# Nanobody mutations against a LuxR-type helix-turn-helix protein

The starting design is a 118-residue nanobody (VHH) that sits against a largely helical patch of an HTH luxR-type domain-containing protein from Chloroflexota. All structures and outcomes here are computed predictions, not assay results.

Target sequence: MRKNSLLPNSFSEREQEVFQLLLQGLSNKEIASTLGICQKTVEKHLANIYIKIGASSRAEAIVWYLEKGRDFPT

Starting nanobody: EVQLVESGGGLVQPGGSLRLSCAASDYTFSIYIMGWYRQAPGKGREFVAAIFSDGSTDYADSVKGRFTISRDNSKNTVYLQMNSLRAEDTAVYYCAAFLIGDRNELYWGQGTQVTVSS

This is the structural model for those sequences.
């Protein structure tokens, strides 16, 4: 049985964690604190995520998730 | 279900201003993230601006400093104030309402035409 994945397979494990916290409404600072990493590292993960999904902002990433999440195989 | 109706589009000269409105039919308007997207002929839909339920905002780099998104929860309406308009702002502008939660929701309006031409 396929795990209930909310994210594409191309996301790294860290990128998945960062994106899930972004969807919960956390700021970059809050994401960094939660994961025990620096804000610059969070920014790098977000930049990679945005490239992979074709977004340039948090609102775009959320709309991407809402549109693609409904179409993703589970 | 949320119905969204955009208005305020039209023809304007470069450097001009327009204010777009989007009225929502849902009693729970205040919980939604509200946004504006645009689509020029032959191009994909492009993000413009969003306003979150807590009042925080996101803008595309191409409109930052020129466009302002705001909301009036008492009127179930989101606005886009567009200043210093350029020819490249010409598009159909779409309102969106979206929410992440127990049920993920995304609704689109029908669009309003904005044309920036000398």
């Amino acid at each position: 049985m396929r795990k209930n994945s909310l994210l594409p397979n191309s996301f790294s494990e860290r990128e998945q964690e960062v994106f899930q916290l972004l969807l919960q409404g956390l700021s970059n600072k809050e994401i960094a604190s939660t994961l025990g990493i620096c804000q610059k590292t969070v920014e790098k993960h977000l930049a990679n995520i945005y490239i992979k999904i074709g977004a340039s902002s948090r609102a775009e990433a959320i709309v991407w998730y809402l549109e693609k999440g409904r179409d993703f195989p589970t | 279900e949320v119905q969204l109706v955009e208005s305020g589009g039209g023809l304007v000269q470069p450097g001009g201003s327009l204010r777009l409105s989007c009225a929502a039919s849902d009693y729970t308007f205040s919980i939604y993230i509200m946004g504006w997207y645009r689509q020029a002929p032959g191009k994909g839909r492009e993000f413009v601006a969003a306003i979150f339920s807590d009042g925080s905002t996101d803008y595309a780099d191409s409109v930052k400093g020129r466009f302002t998104i705001s909301r009036d929860n008492s009127k179930n309406t989101v606005y886009l104030q567009m200043n210093s308009l350029r020819a490249e702002d010409t598009a159909v502008y779409y309102c969106a309402a979206f929410l992440i939660g127990d049920r993920n929701e995304l609704y689109w309006g029908q669009g309003t035409q904005v044309t920036v031409s000398s």

Numbering runs sequentially along each chain, not by an antibody scheme.

The binder's framework residues Tyr37 and Phe47 cover target Val63, Ala59 and Glu60. In CDR2, Phe52 lies against target Arg58, Ala59 and Ile62, while Asp58 hydrogen-bonds to the Ala59 backbone. CDR3 residues Phe98, Ile100, Asn104 and Leu106 spread over target Leu23, Ile62, Val63, Tyr65, Leu66 and Glu67.

Each candidate is built on and compared with the template, the best design so far. Mutations always refer to the binder.

## 1. Position 58

Carrying isoleucine in place of Asp58, the nanobody is predicted to be a weaker binder than the template. Isoleucine's side chain cannot replace aspartate's hydrogen bond to the backbone of target Ala59, a likely cost, though the candidate has no reliable pose to confirm it.

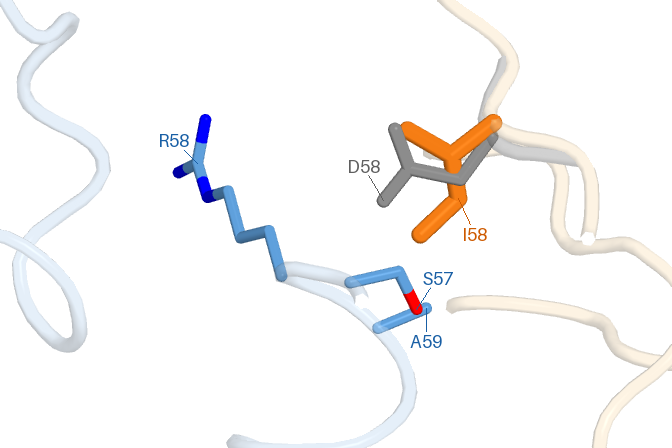
Isoleucine in place of Asp58, overlaid on the template's pose near target Ser57, Arg58 and Ala59, with the old side chain gray, the new orange and target residues blue. In every panel, a dashed line is a polar contact in that particular model; a bond that most other predictions lack is treated as absent in the text.

## 2. Position 52

Leucine in place of Phe52 is expected to lower affinity. Leucine is hydrophobic too, but may cover target Arg58, Ala59 and Ile62 less well than a flat ring. Its own contacts are uncertain.

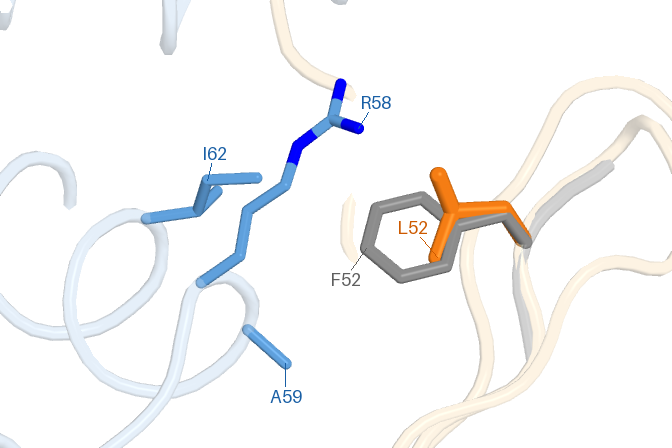
Leucine in place of Phe52, overlaid on the template's pose near target Arg58, Ala59 and Ile62.

## 3. Positions 104 and 106

The model suggests that glycine in place of Asn104, with tyrosine in place of Leu106, leaves affinity lower than before. Both original residues touch target Leu66, and Leu106 also reaches Glu67. One mutation removes a side chain and the other adds bulk; with no dependable pose, either could be responsible.

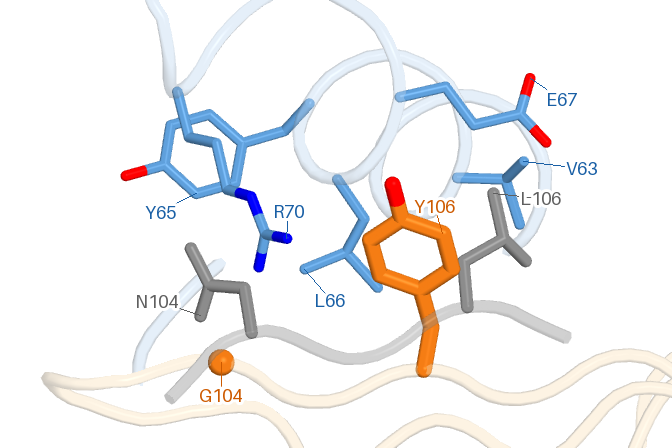
Glycine in place of Asn104 and tyrosine in place of Leu106, near target Val63, Leu66 and Glu67.

## 4. Position 52

On this prediction, valine in place of Phe52 would make binding weaker. The pose is unresolved, but valine is shorter than leucine and plausibly cannot span the target surface from Arg58 to Ile62.

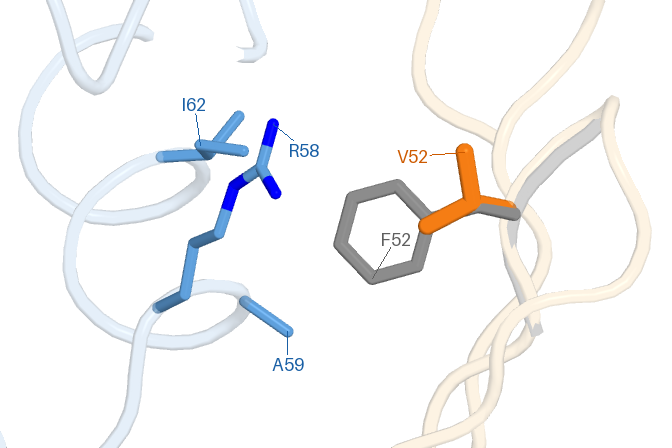
Valine in place of Phe52, overlaid on the template's pose near target Arg58, Ala59 and Ile62.

## 5. Position 58

With serine in place of Asp58, the nanobody is predicted to bind less well than the template, and its placement is uncertain. Serine can hydrogen-bond, but it is short and uncharged, so it may be a poor partner for the backbone of target Ala59.

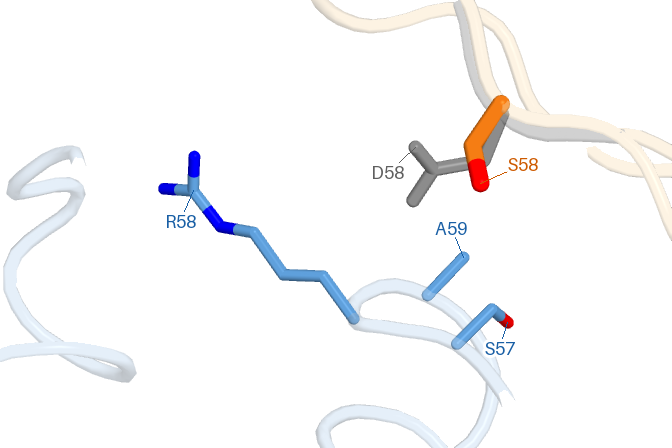
Serine in place of Asp58, overlaid on the template's pose near target Ser57, Arg58 and Ala59.

## 6. Position 58

Lysine in place of Asp58 is expected to reduce affinity. No trustworthy pose emerges. Target Ala59 lies near the start of a helix, where exposed backbone NH groups generally welcome an acceptor; lysine instead brings a positively charged donor, close to target Arg58.

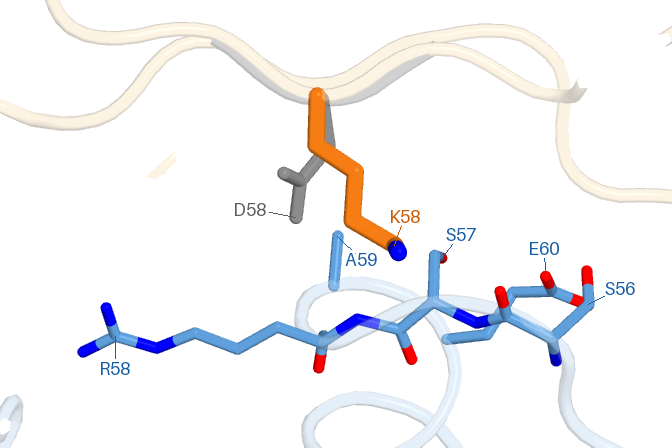
Lysine in place of Asp58, overlaid on the template's pose near target Ser57 through Glu60.

## 7. Position 52

The model suggests that histidine in place of Phe52 leaves affinity below the template's. Histidine keeps a ring, but a smaller, more polar one that presumably suits target Ala59 and Ile62 less. The new contacts cannot be established.

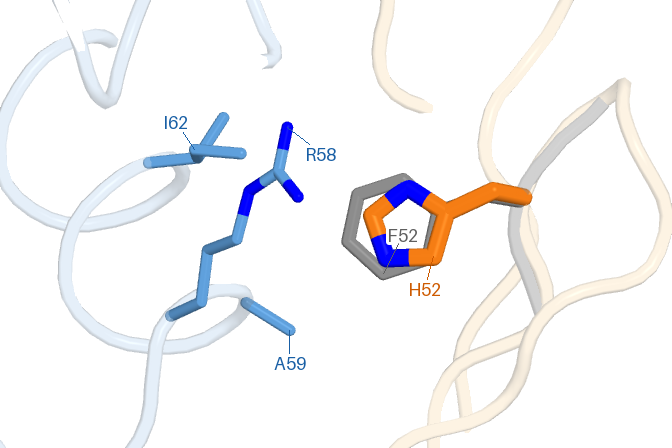
Histidine in place of Phe52, overlaid on the template's pose near target Arg58, Ala59 and Ile62.

## 8. Position 58

On this prediction, glutamate in place of Asp58 would make binding much stronger. Aspartate reaches only target Ala59. Glutamate keeps that backbone hydrogen bond, adds bonds to Ser57 and the Arg58 backbone, and rests against both of those residues. The extra methylene apparently lets the carboxylate cap the start of the target helix.

Nearby, binder Phe98 gains contact with target Ala59, while Phe52 loses Ile62. This candidate becomes the template.

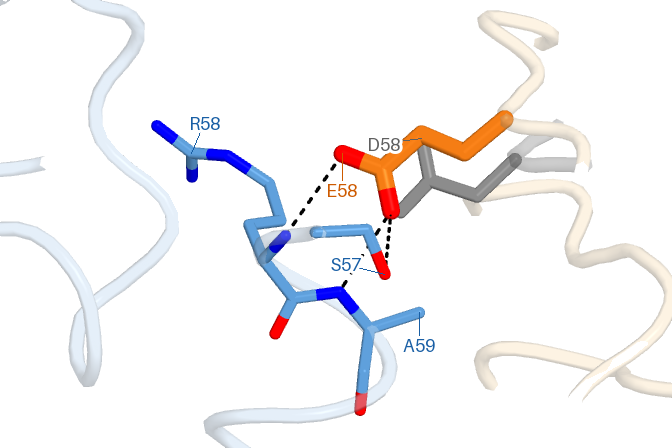
Glutamate in place of Asp58, near target Ser57, Arg58 and Ala59.

## 9. Positions 100 and 105

Carrying leucine in place of Ile100 and lysine in place of Glu105, the nanobody is predicted to be a far weaker binder than the template. Leu100 keeps target Leu23 and Ile62 and picks up Gly25, but gives up Tyr65 and Leu66. Position 105 only grazes target Leu66, before and after.

Binder Trp108 gains target Glu67, but Phe98 loses Ala59 and Leu66, and Glu58 lies less snugly against Ser57. Either the altered branching or the charge reversal could underlie this loosening.

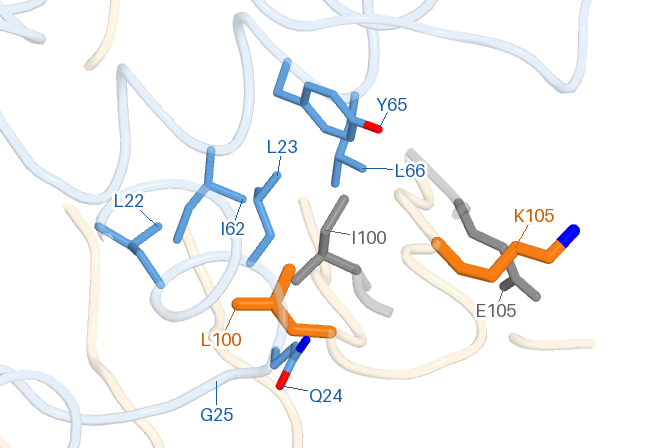
Leucine in place of Ile100 and lysine in place of Glu105, near target Leu23, Gly25, Ile62, Tyr65 and Leu66.

## 10. Position 100

Arginine in place of Ile100 is expected to lower affinity sharply. Isoleucine nestles among target Leu23, Ile62, Tyr65 and Leu66. A long, charged side chain likely fits that hydrophobic patch badly, and the model cannot place the candidate reliably.

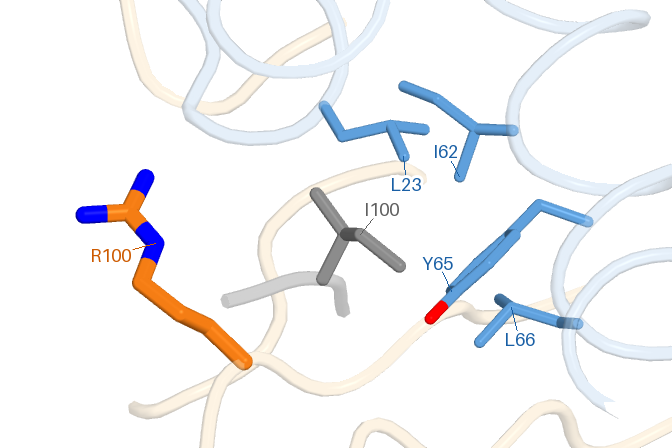
Arginine in place of Ile100, overlaid on the template's pose near target Leu23, Ile62, Tyr65 and Leu66.

## 11. Positions 98 and 100

The model suggests that tyrosine in place of Phe98, with valine in place of Ile100, leaves affinity lower than before. Tyr98 hydrogen-bonds to the backbone of target Leu23 and keeps Ile62 and Leu66, but leaves Ala59 and Val63. Val100 touches only target Gln24, away from the hydrophobic patch.

Binder Tyr32 now meets target Gly25 and hydrogen-bonds to Arg58, binder Ile33 meets Ala59, and Asn104 loses Leu66. The interface seems to shift, with new contacts failing to repay the lost hydrophobic ones.

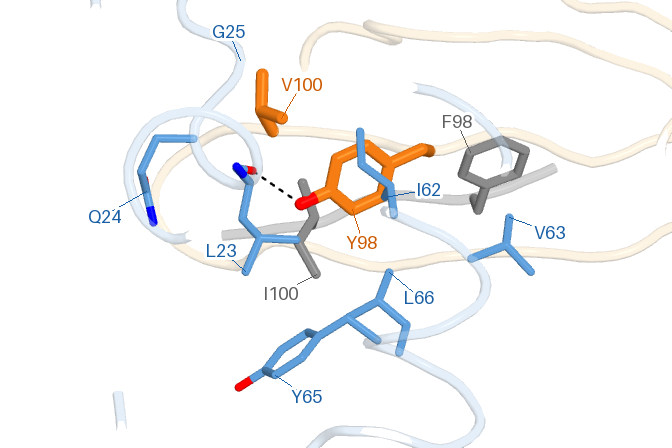
Tyrosine in place of Phe98 and valine in place of Ile100, near target Leu23, Gln24, Ile62, Val63 and Leu66.

## 12. Positions 58 and 104

On this prediction, glutamine in place of Glu58 and phenylalanine in place of Asn104 would make binding much weaker. Glutamine keeps the reach but loses the charge facing target Ser57 through Ala59. Phenylalanine adds bulk where Asn104 touches target Leu66 and forms a backbone hydrogen bond to Arg70. The pose is uncertain, and the two effects cannot be separated.

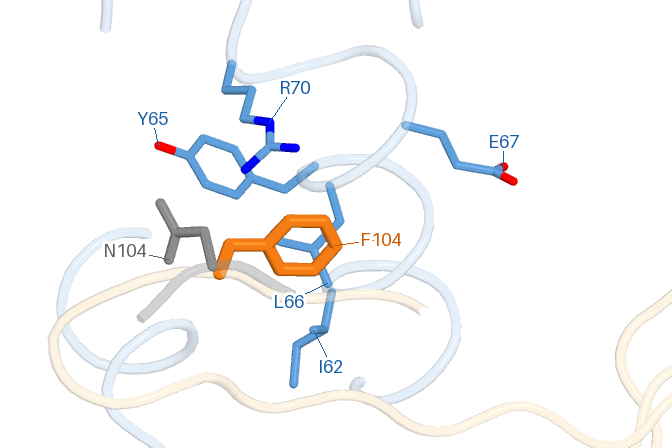
Phenylalanine in place of Asn104, overlaid on the template's pose near target Leu66, Glu67 and Arg70.

## 13. Positions 52 and 98

With tryptophan in place of Phe52 and glutamine in place of Phe98, the nanobody is predicted to bind far less well than the template. Tryptophan may crowd target Arg58 and Ala59, while glutamine puts a polar group over Ala59, Ile62, Val63 and Leu66. No settled pose is available to distinguish these explanations.

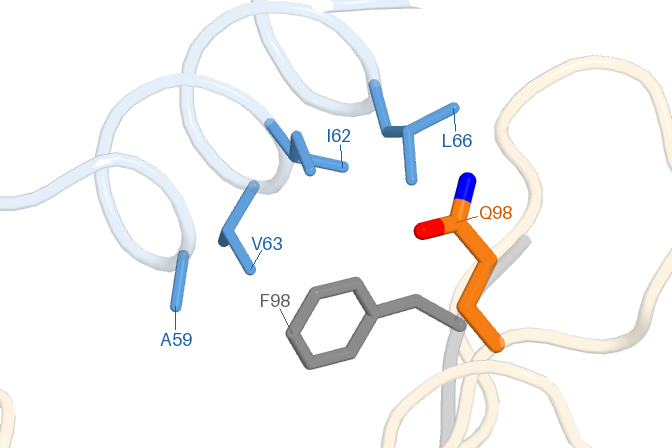
Glutamine in place of Phe98, overlaid on the template's pose near target Ala59, Ile62, Val63 and Leu66.

## 14. Positions 100 and 106

Threonine in place of Ile100, with glutamine in place of Leu106, is expected to cut affinity severely. The original side chains both touch target Leu66, with Ile100 extending to Leu23 and Leu106 to Val63. Making both polar plausibly weakens this hydrophobic cover, though the resulting arrangement is unclear.

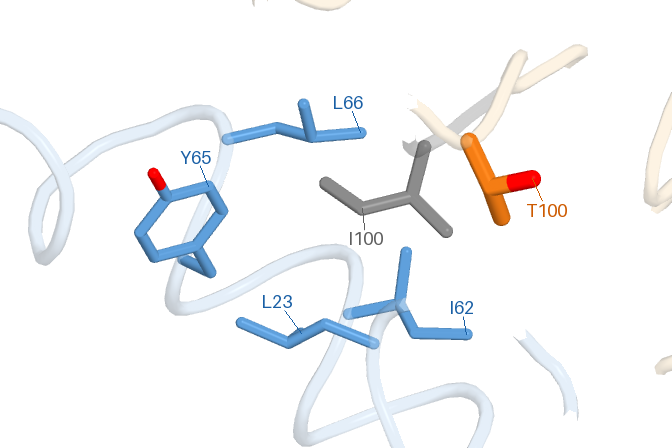
Threonine in place of Ile100, overlaid on the template's pose near target Leu23, Ile62, Tyr65 and Leu66.

## 15. Positions 58 and 100

The model suggests that aspartate in place of Glu58, with arginine in place of Ile100, leaves affinity far lower than before. The pose is unreliable, but candidates 8 and 10 each argue against one of these residues. Aspartate likely falls short of target Ser57, and arginine again brings charge to the patch around Leu23 and Ile62.

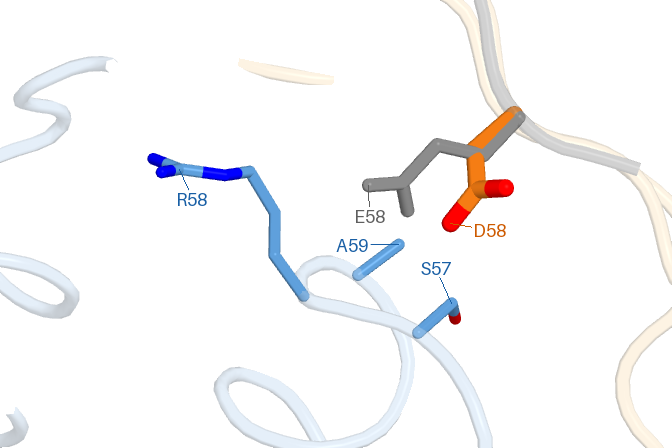
Aspartate in place of Glu58, overlaid on the template's pose near target Ser57, Arg58 and Ala59.

## 16. Position 106

On this prediction, glutamate in place of Leu106 would make binding much weaker. Leucine lies against target Val63, Leu66 and Glu67. A carboxylate would suit the first two poorly and could repel the third, although no credible pose shows this.

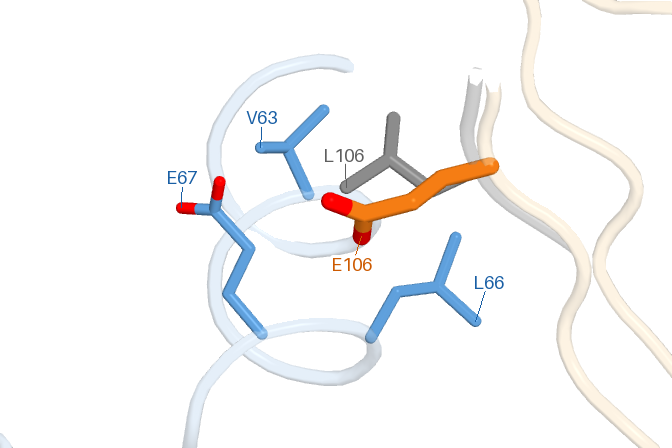
Glutamate in place of Leu106, overlaid on the template's pose near target Val63, Leu66 and Glu67.

## 17. Positions 99 and 100

Carrying isoleucine in place of Leu99 and valine in place of Ile100, the nanobody is predicted to be a stronger binder than the template. Position 99 only brushes target Leu66 either way. Val100 keeps target Leu23, Ile62 and Leu66 but loses Tyr65, and binder Phe98 loses Leu66.

These contacts do not explain the gain, and neither mutation can be credited alone. Valine does stay on the hydrophobic patch here, unlike in candidate 11, so its fit seems to depend on its neighbors. This candidate becomes the template.

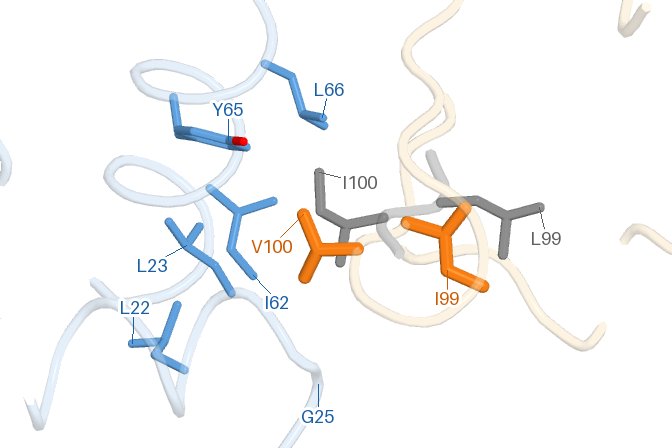
Isoleucine in place of Leu99 and valine in place of Ile100, near target Leu23, Ile62, Tyr65 and Leu66.

## 18. Position 104

Glycine in place of Asn104 is expected to lower affinity. Its backbone hydrogen-bonds to target Arg70, but asparagine's contact with target Leu66 disappears, and binder Val100 loses Leu66 as well. The missing side chain and added flexibility may loosen CDR3.

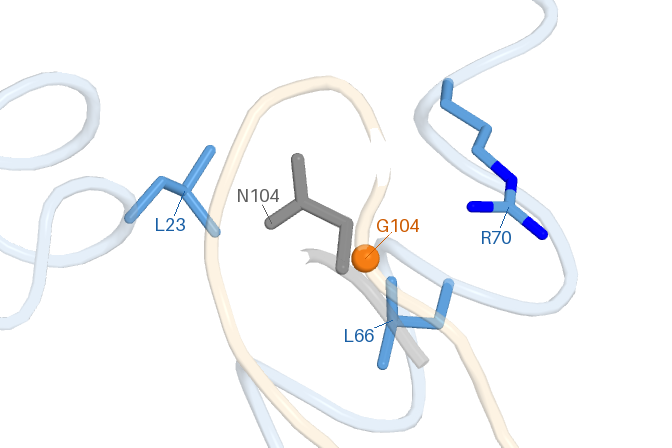
Glycine in place of Asn104, near target Leu23, Leu66 and Arg70.

## 19. Positions 105 and 106

The model suggests that tyrosine in place of Glu105, with asparagine in place of Leu106, leaves affinity far below the template's. Glu105 has little contact with the target, whereas Leu106 covers target Val63, Leu66 and Glu67. Losing that leucine is a plausible cause, as in candidate 16, but the pose is uncertain and tyrosine may contribute.

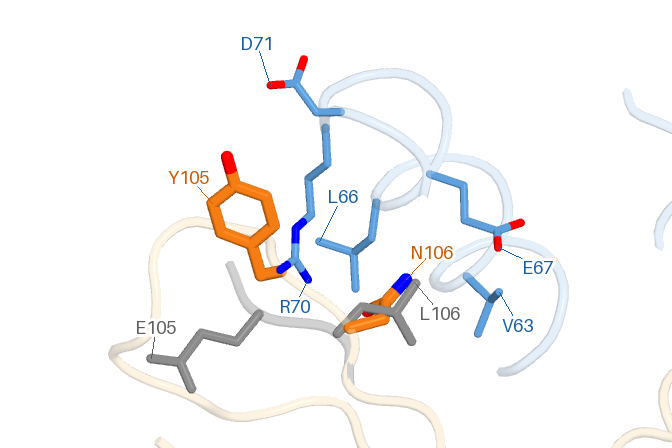
Tyrosine in place of Glu105 and asparagine in place of Leu106, overlaid on the template's pose near target Val63, Leu66 and Glu67.

## The best design

Candidate 17 is the best overall, carrying Glu58, Ile99 and Val100. It is predicted to bind far more strongly than the starting design, with moderate confidence in the modelled interface.

Final nanobody: EVQLVESGGGLVQPGGSLRLSCAASDYTFSIYIMGWYRQAPGKGREFVAAIFSDGSTEYADSVKGRFTISRDNSKNTVYLQMNSLRAEDTAVYYCAAFIVGDRNELYWGQGTQVTVSS

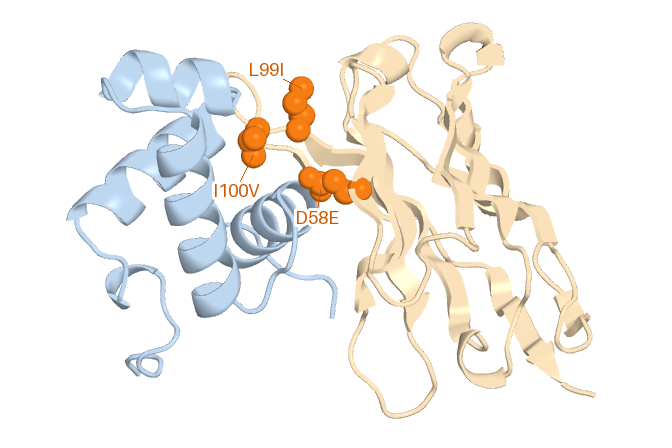
The final complex, with the target pale blue, the binder pale orange and side chains that differ from the start as orange spheres.

## What this target wants from a binder

The predictions favor an acidic anchor beside a broad hydrophobic contact. The anchor is binder Glu58, whose length and charge appear to suit target Ser57 and the backbone of Arg58 and Ala59. Aspartate is predicted to do less well there, and isoleucine, serine and lysine less well still.

For the hydrophobic contact, the predictions favor phenylalanine at binder positions 52 and 98, a compact branched residue at 100 (best as Val100 alongside Ile99) and leucine at 106. Together these cover target Leu23, Ala59, Ile62, Val63 and Leu66, with Asn104 helping at Leu66. The support for Phe98 comes only from paired mutations.

Several unmutated binder positions complete the modelled interface. Tyr37 and Trp108 meet target Val63, and Phe47 meets Ala59 and Glu60. Target Glu67 takes a salt bridge from Arg45 and a hydrogen bond from Trp108, while Gly101 forms a backbone hydrogen bond with target Leu23.

The predictions argue against smaller side chains at binder position 52, glycine at 104, and charged residues at 100 or 106. Neutral polar residues at 98, 100 and 106 also look unfavorable, though they appear only in combination with other mutations.